# Reshaping a minibinder for a Listeriaceae UspA domain protein

The target is a UspA (universal stress protein A) domain-containing protein from Listeriaceae. The site spans a strand near the end of its sequence, two helices and neighboring loops.

Target sequence: MKLAVLLADDQLSTKILEKTIGLCQAFAEAPEITLIHVINARAIAEDVEVGADVEGNLAFDAEKLIAEKGAVLEKAGISYKTAILNGFPAKEVNRYAKEKALDMIIMGHHDLSLVQKVTIGSVANKVVQQAECPVLLIK

Starting 65-residue minibinder: MIIKVIVKKEYLAFASPDDEEDEYEFYVVLPDATKEEVVDYLIKRKIIKEGTKKEDIKSIEFLDN

Computed backbone of the complex, before any changes:
Amino acid sequence: MKLAVLLADDQLSTKILEKTIGLCQAFAEAPEITLIHVINARAIAEDVEVGADVEGNLAFDAEKLIAEKGAVLEKAGISYKTAILNGFPAKEVNRYAKEKALDMIIMGHHDLSLVQKVTIGSVANKVVQQAECPVLLIK
Amino acid sequence: MIIKVIVKKEYLAFASPDDEEDEYEFYVVLPDATKEEVVDYLIKRKIIKEGTKKEDIKSIEFLDN
């Protein structure tokens, strides 16, 4: 079973990974885990206009985030892959999921509930709307 | 159509009995699905155990914007 964990730089990332560890231990066969982070296309465009050094900082920050969060899985003895994508988050995550034939996307609820509809354009809403596989939201 | 599904851990195909969370929140996109078809889809995707019935699912909520 192929799982991806979508990571954002927020307070939920560690909780999401701890929940993912618990799920991995419940599988009859160890799942393939990919940690995904998307460098936002708008942030990329703005940084390119400022200069190349800012572009390098975005890549370094993404690598640092992935390494920091990956350490949680390493401490639990769980093997994982990493993917740093560039573009619009929902588009890139769902493209990756289709190309790799992922069975599930795991992500945090960083916005208000879809039922409340108080947040327009939230990444979670857009990922779900475009998803071709089930999405597990961790609160 | 976006479908919110709340599944108790005992019906998950991969749930740990030691998990602190008793239920899990899933979202799927299916066109014109009945609740039974949503359950059949989740079984096919190996999210919930084979033999799970609609009545076993805590919540199936159709969200449409």
């Amino acid at each position: 079973m192929k799982l991806a964990v979508l990571l954002a730089d927020d307070q939920l990332s560690t909780k999401i990974l701890e929940k993912t560890i618990g799920l991995c231990q419940a599988f009859a066969e160890a799942p393939e885990i990919t940690l995904i982070h998307v460098i936002n296309a708008r942030a990329i465009a703005e940084d390119v206009e400022v200069g190349a050094d800012v572009e390098g900082n975005l890549a370094f920050d993404a690598e640092k985030l992935i390494a920091e969060k990956g350490a949680v899985l390493e401490k639990a003895g769980i093997s994982y892959k990493t993917a740093i994508l560039n573009g619009f988050p929902a588009k890139e995550v769902n493209r990756y999921a289709k190309e790799k034939a992922l069975d599930m996307i795991i992500m945090g609820h960083h916005d208000l509930s879809l039922v409340q509809k108080v947040t327009i354009g939230s990444v979670a809403n857009k990922v779900v709307q475009q998803a071709e596989c089930p999405v597990l939201l961790i609160k | 159509m976006i479908i919110k599904v709340i599944v108790k851990k005992e019906y998950l195909a991969f749930a740990s009995p030691d998990d602190e969370e008793d239920e899990y929140e899933f979202y799927v996109v299916l066109p014109d699905a009945t609740k039974e078809e949503v359950v059949d889809y989740l079984i096919k995707r190996k999210i919930i155990k084979e033999g799970t019935k609609k009545e076993d699912i805590k919540s199936i909520e159709f969200l449409d914007n």

Every structure and effect on binding here comes from computation, not experiment. Each mutant is built on, and compared with, the best design so far, called the working design. Residues belong to the binder unless labelled as the target's.

## 1. p.Asp18Asn, p.Asp19Ala and p.Val29Asn

Q: Loop residue Asp18 has no lasting contact, Asp19 forms a salt bridge with target Lys19, and Val29, on the second strand, rests against target Gln129. With Asn, Ala and Asn respectively, is predicted binding stronger or weaker?

A: Stronger, and this becomes the working design. Ala19 meets target Leu23, and Asn29 hydrogen-bonds to the backbone of target Gln129, which valine's side chain cannot do. Either contact could contribute.

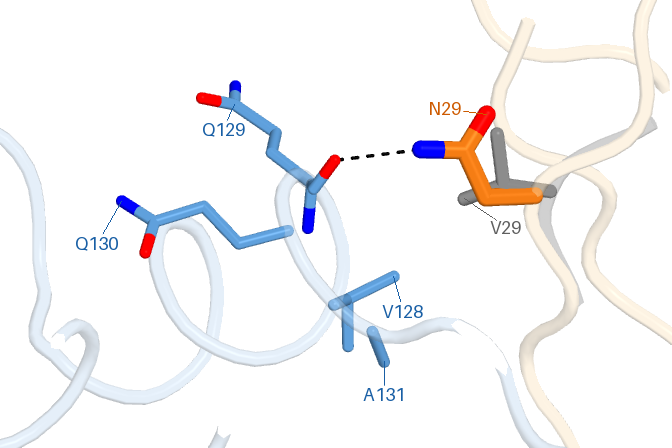
p.Val29Asn, with the old side chain gray, the new one orange and target Val128 through Ala131 blue. Only one of the repeated predictions is pictured each time, with dashes for its possible hydrogen bonds; the description keeps to bonds found in a majority of the models.

## 2. p.Glu21Trp

Q: Loop residue Glu21 now pairs its charge with target Lys19. Is tryptophan expected to enhance or reduce affinity?

A: Neither, so Glu21 stays. Trp21 lies against target Lys19 and Ile138, and the loop gains backbone bonds to target Ala26 and Ala28. These may offset losing the salt bridge and Arg45's bond to target Leu102.

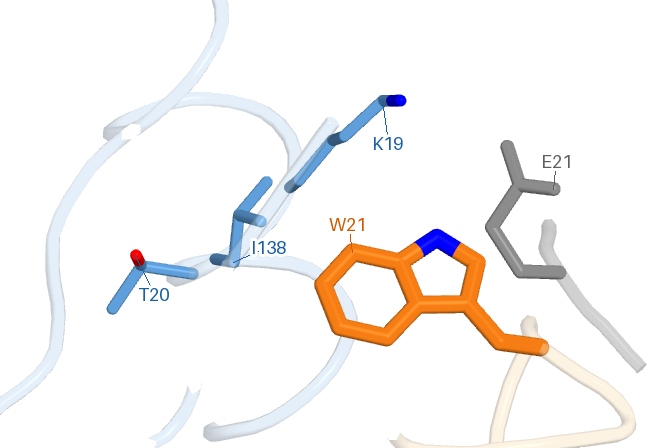
p.Glu21Trp beside target Lys19, Thr20 and Ile138.

## 3. p.Asn65His

Q: The terminal Asn65 only grazes target Gln129. Should I prioritize a histidine here?

A: No particular reason; predicted binding holds level, and Asn65 stays. Histidine makes the same glancing contact, probably too marginal to matter.

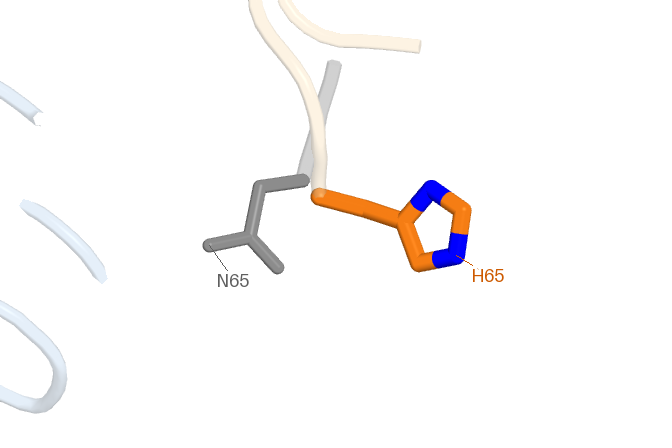
p.Asn65His, with no target residue near enough to draw.

## 4. p.Asn29Asp and p.Ile47Ala

Q: Asn29 bonds to the backbone of target Gln129, while loop residue Ile47 covers target Met104 and Pro134. Do Asp and Ala make modelled binding stronger or weaker?

A: Weaker, so both are dropped. Asp29 loses the bond, and Ala47 scarcely reaches target Met104. Aspartate's side chain has no hydrogen to donate and alanine buries little surface; either could explain the decline.

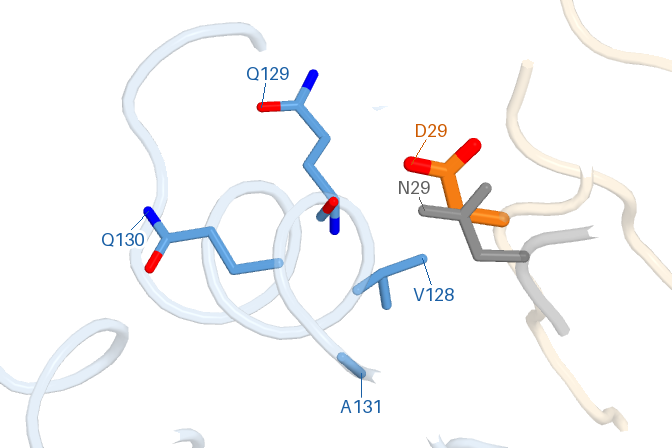
p.Asn29Asp beside target Val128 through Ala131.

## 5. p.Ser16Pro

Q: Loop residue Ser16 shares a backbone hydrogen bond with target Leu23 and touches target Ala26. Is proline expected to raise or lower affinity?

A: Neither, and it is not kept. Proline, which lacks a backbone NH, retains only the contact with target Ala26, suggesting that the lost bond contributes little.

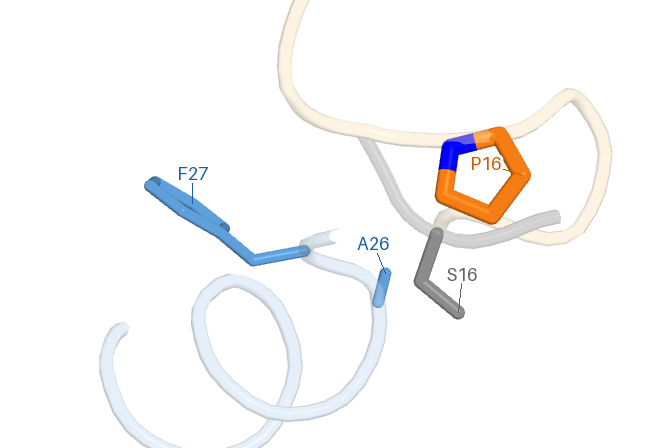
p.Ser16Pro near target Ala26 and Phe27, with the old binder overlaid on the new pose.

## 6. p.Ser16Thr

Q: Ser16 still contacts target Leu23 and Ala26. Does a threonine version deserve priority?

A: Yes; predicted binding rises, and Thr16 joins the working design. Both its backbone and side chain hydrogen-bond to the backbone of target Ala26, while Phe14 gains a backbone bond to target Ala28. Arg45 loses its bond to target Leu102. Threonine's branch may steady the loop while preserving a hydroxyl.

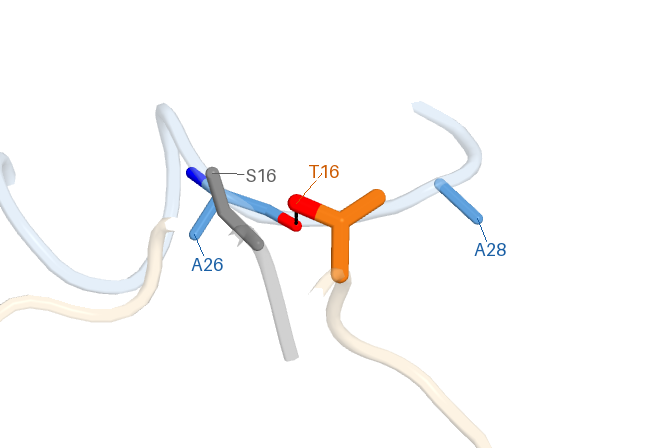
p.Ser16Thr near target Ala26 and Ala28, with the old binder overlaid on the new pose.

## 7. p.Phe14Ile, p.Arg45Lys and p.Asn65Gln

Q: Phe14 nestles among target Met1, Leu23, Phe27 and Met104. Helix residue Arg45 bonds to target Glu132's backbone and lies along target Cys133 and Pro134; Asn65 now bonds to target Gln129. With Ile, Lys and Gln respectively, is computed binding stronger or weaker?

A: Weaker; none is kept. Ile14 loses target Met104 and the bond to target Ala28, Lys45 retains only target Pro134, and Gln65 disengages. Losing the aromatic ring is one plausible cause among three changes.

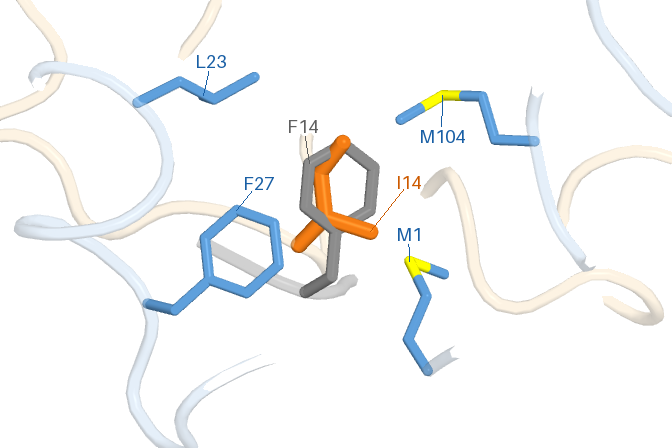
p.Phe14Ile among target Met1, Leu23, Phe27 and Met104.

## 8. p.Thr16Ser and p.Ala19Phe

Q: Thr16 bonds to target Ala26, and Ala19 now just brushes target Leu23 and Ala26. Are Ser16 and Phe19 together expected to enhance or reduce affinity?

A: Reduce it, so the working design stands. Phe19 settles against both target residues, but Ser16 loses the hydrogen bonds. Undoing the threonine gain probably contributes, though the ring might also disturb the loop.

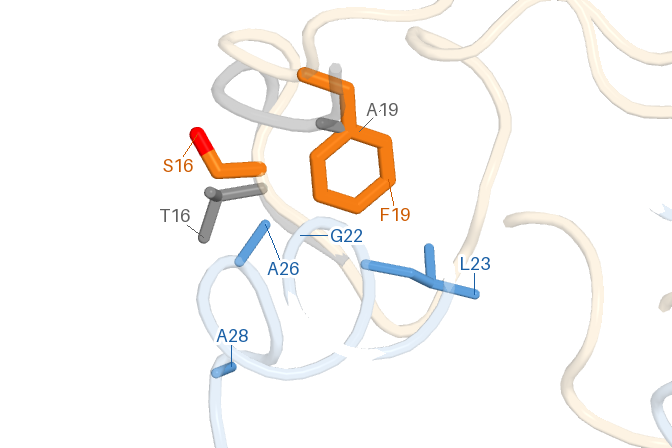
p.Ala19Phe and p.Thr16Ser near target Gly22, Leu23, Ala26 and Ala28.

## 9. p.Tyr27Trp

Q: Strand residue Tyr27 covers target Val128 and Leu137 and pairs backbones with target Val135. Should I prioritize tryptophan?

A: No particular reason; modelled binding is similar, and Tyr27 stays. Trp27 makes the same contacts, so the smaller ring appears sufficient for this nonpolar patch.

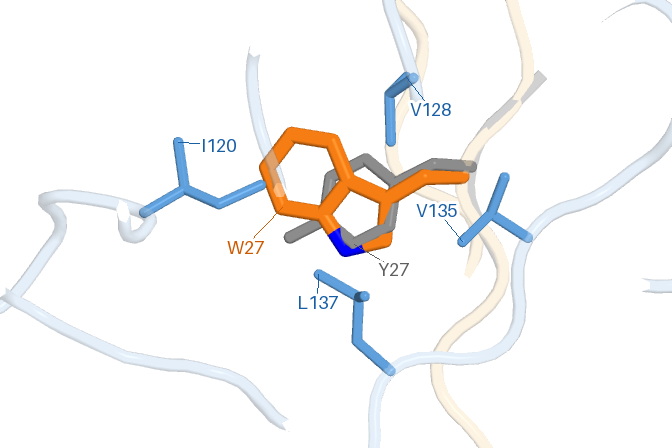
p.Tyr27Trp beside target Ile120, Val128, Val135 and Leu137.

## 10. p.Thr16Asn and p.Pro17Glu

Q: Thr16 holds the backbone of target Ala26, while Pro17 has no regular partner. With Asn16 and Glu17, is predicted binding stronger or weaker?

A: About equal; neither is adopted. Asn16 reproduces the hydrogen bonds and Glu17 stays free. An amide can apparently replace the hydroxyl as a donor.

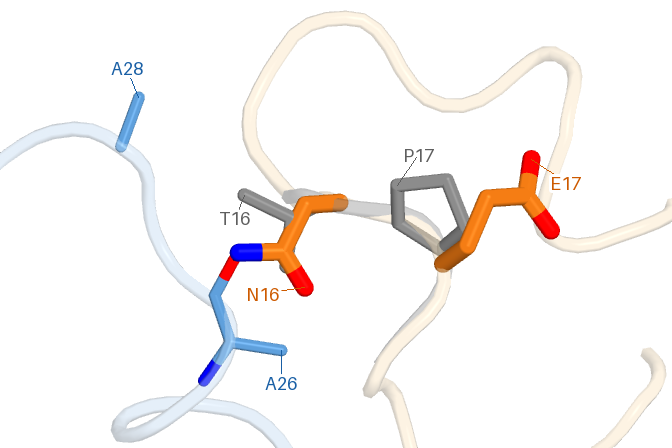
p.Thr16Asn and p.Pro17Glu near target Ala26 and Ala28.

## 11. p.Ile2Tyr, p.Tyr27Gln and p.Asp64Ala

Q: Ile2, on the first strand, touches target Val128 and Gln129, Tyr27 covers target Val128 and Leu137, and tail residue Asp64 skims target Lys117. Are Tyr, Gln and Ala expected to enhance or reduce affinity?

A: Reduce it, and all are discarded. Tyr2 and Gln27 keep the same partners and Ala64 has none, so contacts explain little. Polar glutamine may suit the hydrophobic patch poorly, or Tyr2 may be too bulky.

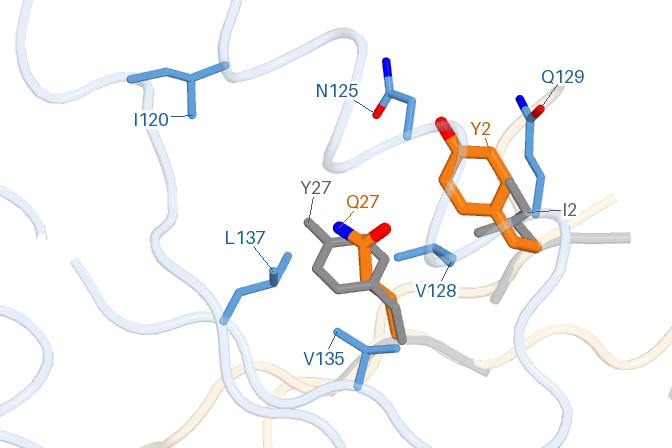
p.Tyr27Gln and p.Ile2Tyr near target Val128, Gln129, Val135 and Leu137.

## 12. p.Ala15Phe and p.Thr16Ile

Q: In the loop, Ala15 sits against target Ala26 and Thr16 bonds to it. Is a mutant with Phe15 and Ile16 worth prioritizing?

A: No; predicted binding falls sharply, and it is set aside. Both new residues make only faint contact, while Phe14 loses target Met1, Met104 and its bond to target Ala28. Extra bulk and the missing hydroxyl may together unseat the loop.

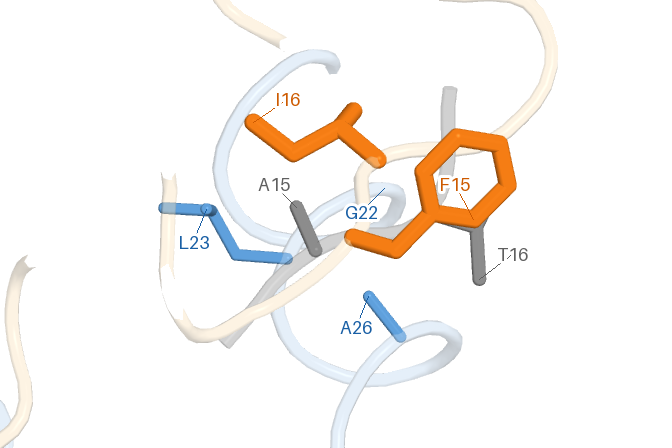
p.Thr16Ile and p.Ala15Phe near target Gly22, Leu23 and Ala26, with the old binder overlaid on the new pose.

## 13. p.Asp64Trp

Q: Asp64 hardly reaches target Lys117. Does tryptophan make computed binding stronger or weaker?

A: Neither, so Asp64 remains. Trp64 finds no stable partner, suggesting this position lies outside the useful interface.

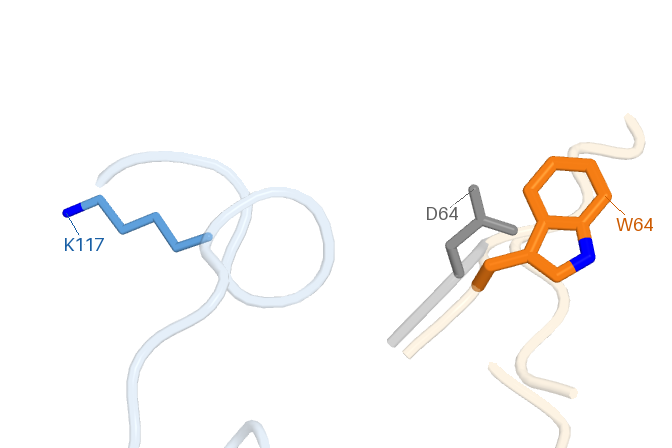
p.Asp64Trp near target Lys117.

## 14. p.Thr16Val, p.Phe26Ala and p.Arg45Met

Q: Thr16 and Arg45 bond to target Ala26 and Glu132 respectively, and strand residue Phe26 covers target Met104 and Leu136. Are Val16, Ala26 and Met45 in the binder expected to raise or lower affinity?

A: Lower it greatly; none carries forward. The binder shifts, with Val16 against target Lys19 and Met45 against target Asp103 and Pro134. The binder's Ala26 only grazes the target strand, Tyr24 leaves target Leu136, and Phe14 loses its backbone bond. Removing both loop bonds and a packed ring probably undermines the fit.

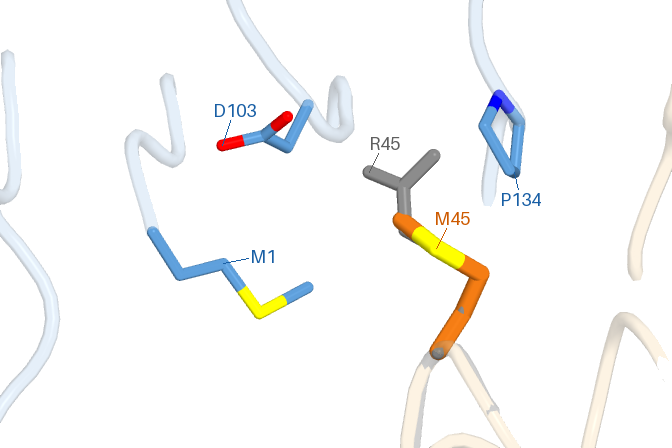
p.Arg45Met near target Met1, Asp103 and Pro134, with the old binder overlaid on the new pose.

## 15. p.Leu42Phe and p.Asp64Met

Q: Helix residue Leu42 lightly touches target Pro134, as Asp64 does target Lys117. Should Phe42 with Met64 get priority?

A: No particular reason; predicted binding is about level, and neither is kept. Neither engages the target, so both seem peripheral. Arg45 trades contact with target Pro134 for a bond to target Leu102.

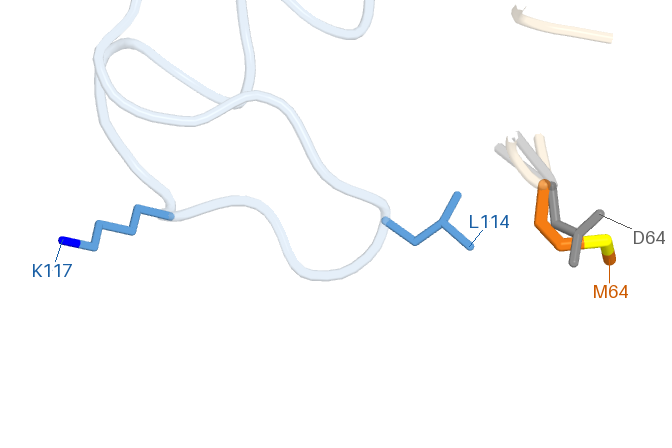
p.Asp64Met near target Leu114 and Lys117.

## 16. p.Phe14Ile and p.Asp64Glu

Q: Phe14 occupies the patch around target Phe27 and bonds to target Ala28; Asp64 brushes target Lys117. With Ile14 and Glu64, is modelled binding stronger or weaker?

A: Weaker, so both are dropped. Ile14 keeps only target Met1 and Phe27, Glu64 is unengaged, and Thr16 loses its bonds. Since position 64 tolerates other changes, the likely cause is losing the ring, which may brace the whole loop.

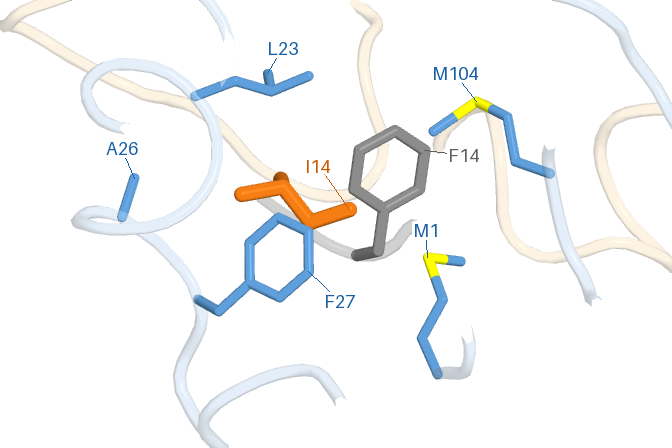
p.Phe14Ile among target Met1, Leu23, Ala26, Phe27 and Met104.

## 17. p.Glu20Pro and p.Ala33Pro

Q: Loop residues Glu20 and Ala33 make no consistent target contact. Is proline at both expected to enhance or reduce affinity?

A: Enhance it, and both enter the working design. Pro20 fits against target Gly22 and Leu23, although Phe14 loses target Met104. Pro20's compact ring plausibly suits the helix surface that glycine leaves open. Pro33 stays off the target but might help by stiffening its loop.

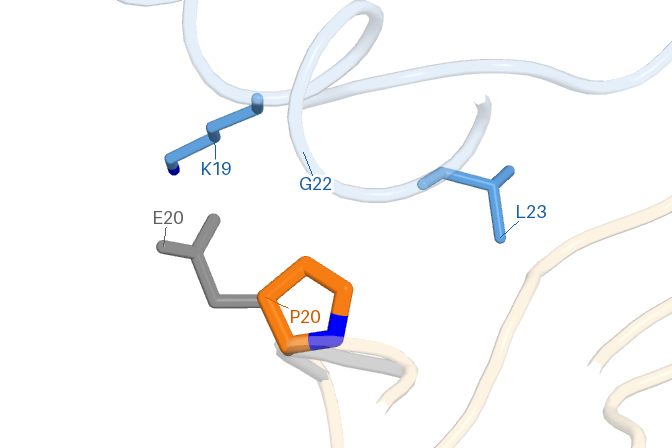
p.Glu20Pro beside target Lys19, Gly22 and Leu23.

## 18. p.Arg45Gln

Q: Arg45 bonds to target Glu132's backbone and lies along target Cys133 and Pro134. Should I prioritize glutamine?

A: No particular reason; computed binding hardly moves, and Arg45 stays. Gln45 touches only target Pro134, so arginine's charge and hydrogen bond appear dispensable.

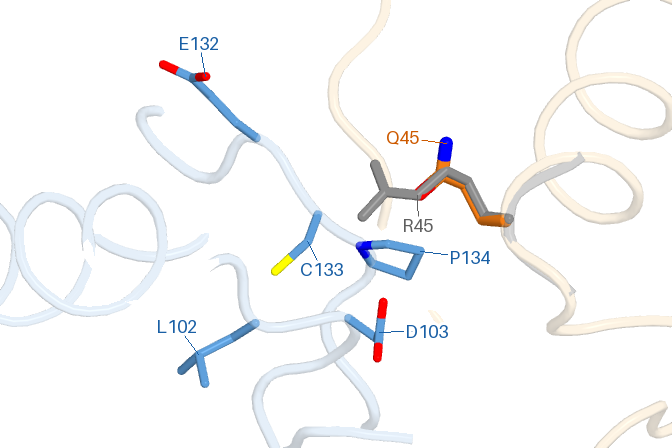
p.Arg45Gln near target Leu102, Asp103, Glu132, Cys133 and Pro134.

## 19. p.Ala15Arg and p.Pro20Lys

Q: Ala15 lightly contacts target Leu23 and Ala26 through Ala28, while Pro20 rests on target Gly22 and Leu23. With Arg15 and Lys20, is predicted binding stronger or weaker?

A: Much weaker; neither is kept. Arg15 only skims target Ala26, and Lys20 loses contact. Long, charged side chains probably suit this largely nonpolar surface poorly, though their separate effects are unknown.

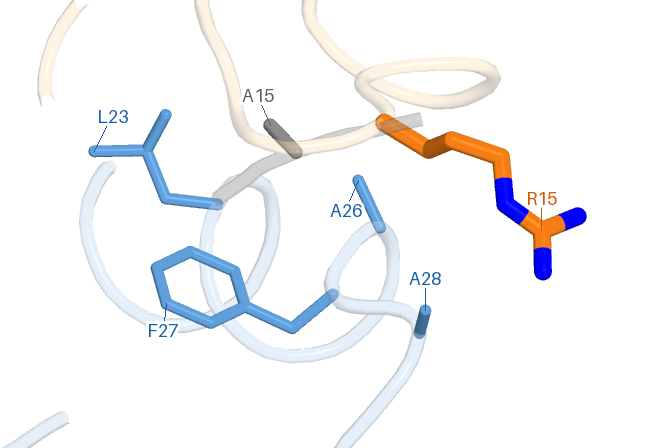
p.Ala15Arg near target Leu23, Ala26, Phe27 and Ala28.

## The final design and what this target wants

Mutant 17 is the best overall, with predicted binding far better than the start's. It carries p.Ser16Thr, p.Asp18Asn, p.Asp19Ala, p.Glu20Pro, p.Val29Asn and p.Ala33Pro.

Final sequence: MIIKVIVKKEYLAFATPNAPEDEYEFYVNLPDPTKEEVVDYLIKRKIIKEGTKKEDIKSIEFLDN

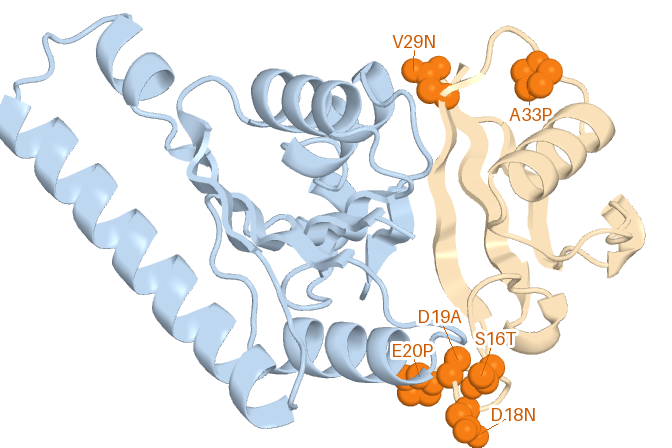
The final complex, with the target pale blue, the binder pale orange and side chains that differ from the start as orange spheres.

The predictions favor a paired strand surrounded by hydrophobic packing. Glu25 and Tyr27 share backbone bonds with target Leu137 and Val135, and Glu25 adds a salt bridge to target Lys139. Aromatic Tyr24, Phe26 and Tyr27 cover target Leu23, Met104, Val128, Leu136 and Leu137. Ile2 also meets target Val128, while Val28, Arg45 and Ile47 surround target Pro134. At position 29, a hydrogen-bond donor appears to suit the backbone of target Gln129.

Along the target helix bearing Leu23, the predictions favor a close-fitting loop: an aromatic ring at 14, a small residue at 15, a donor such as threonine or asparagine at 16, and probably proline at 20.

They disfavor mutants that put bulk at 15, a purely nonpolar branched side chain at 16, lysine at 20 or aspartate at 29, or that strip hydrophobic surface from 14, 26, 27 or 47. Those warnings all come from combined changes, so each is an inference. The changes tried alone at 21, 45, 64 and 65 leave predicted binding about the same.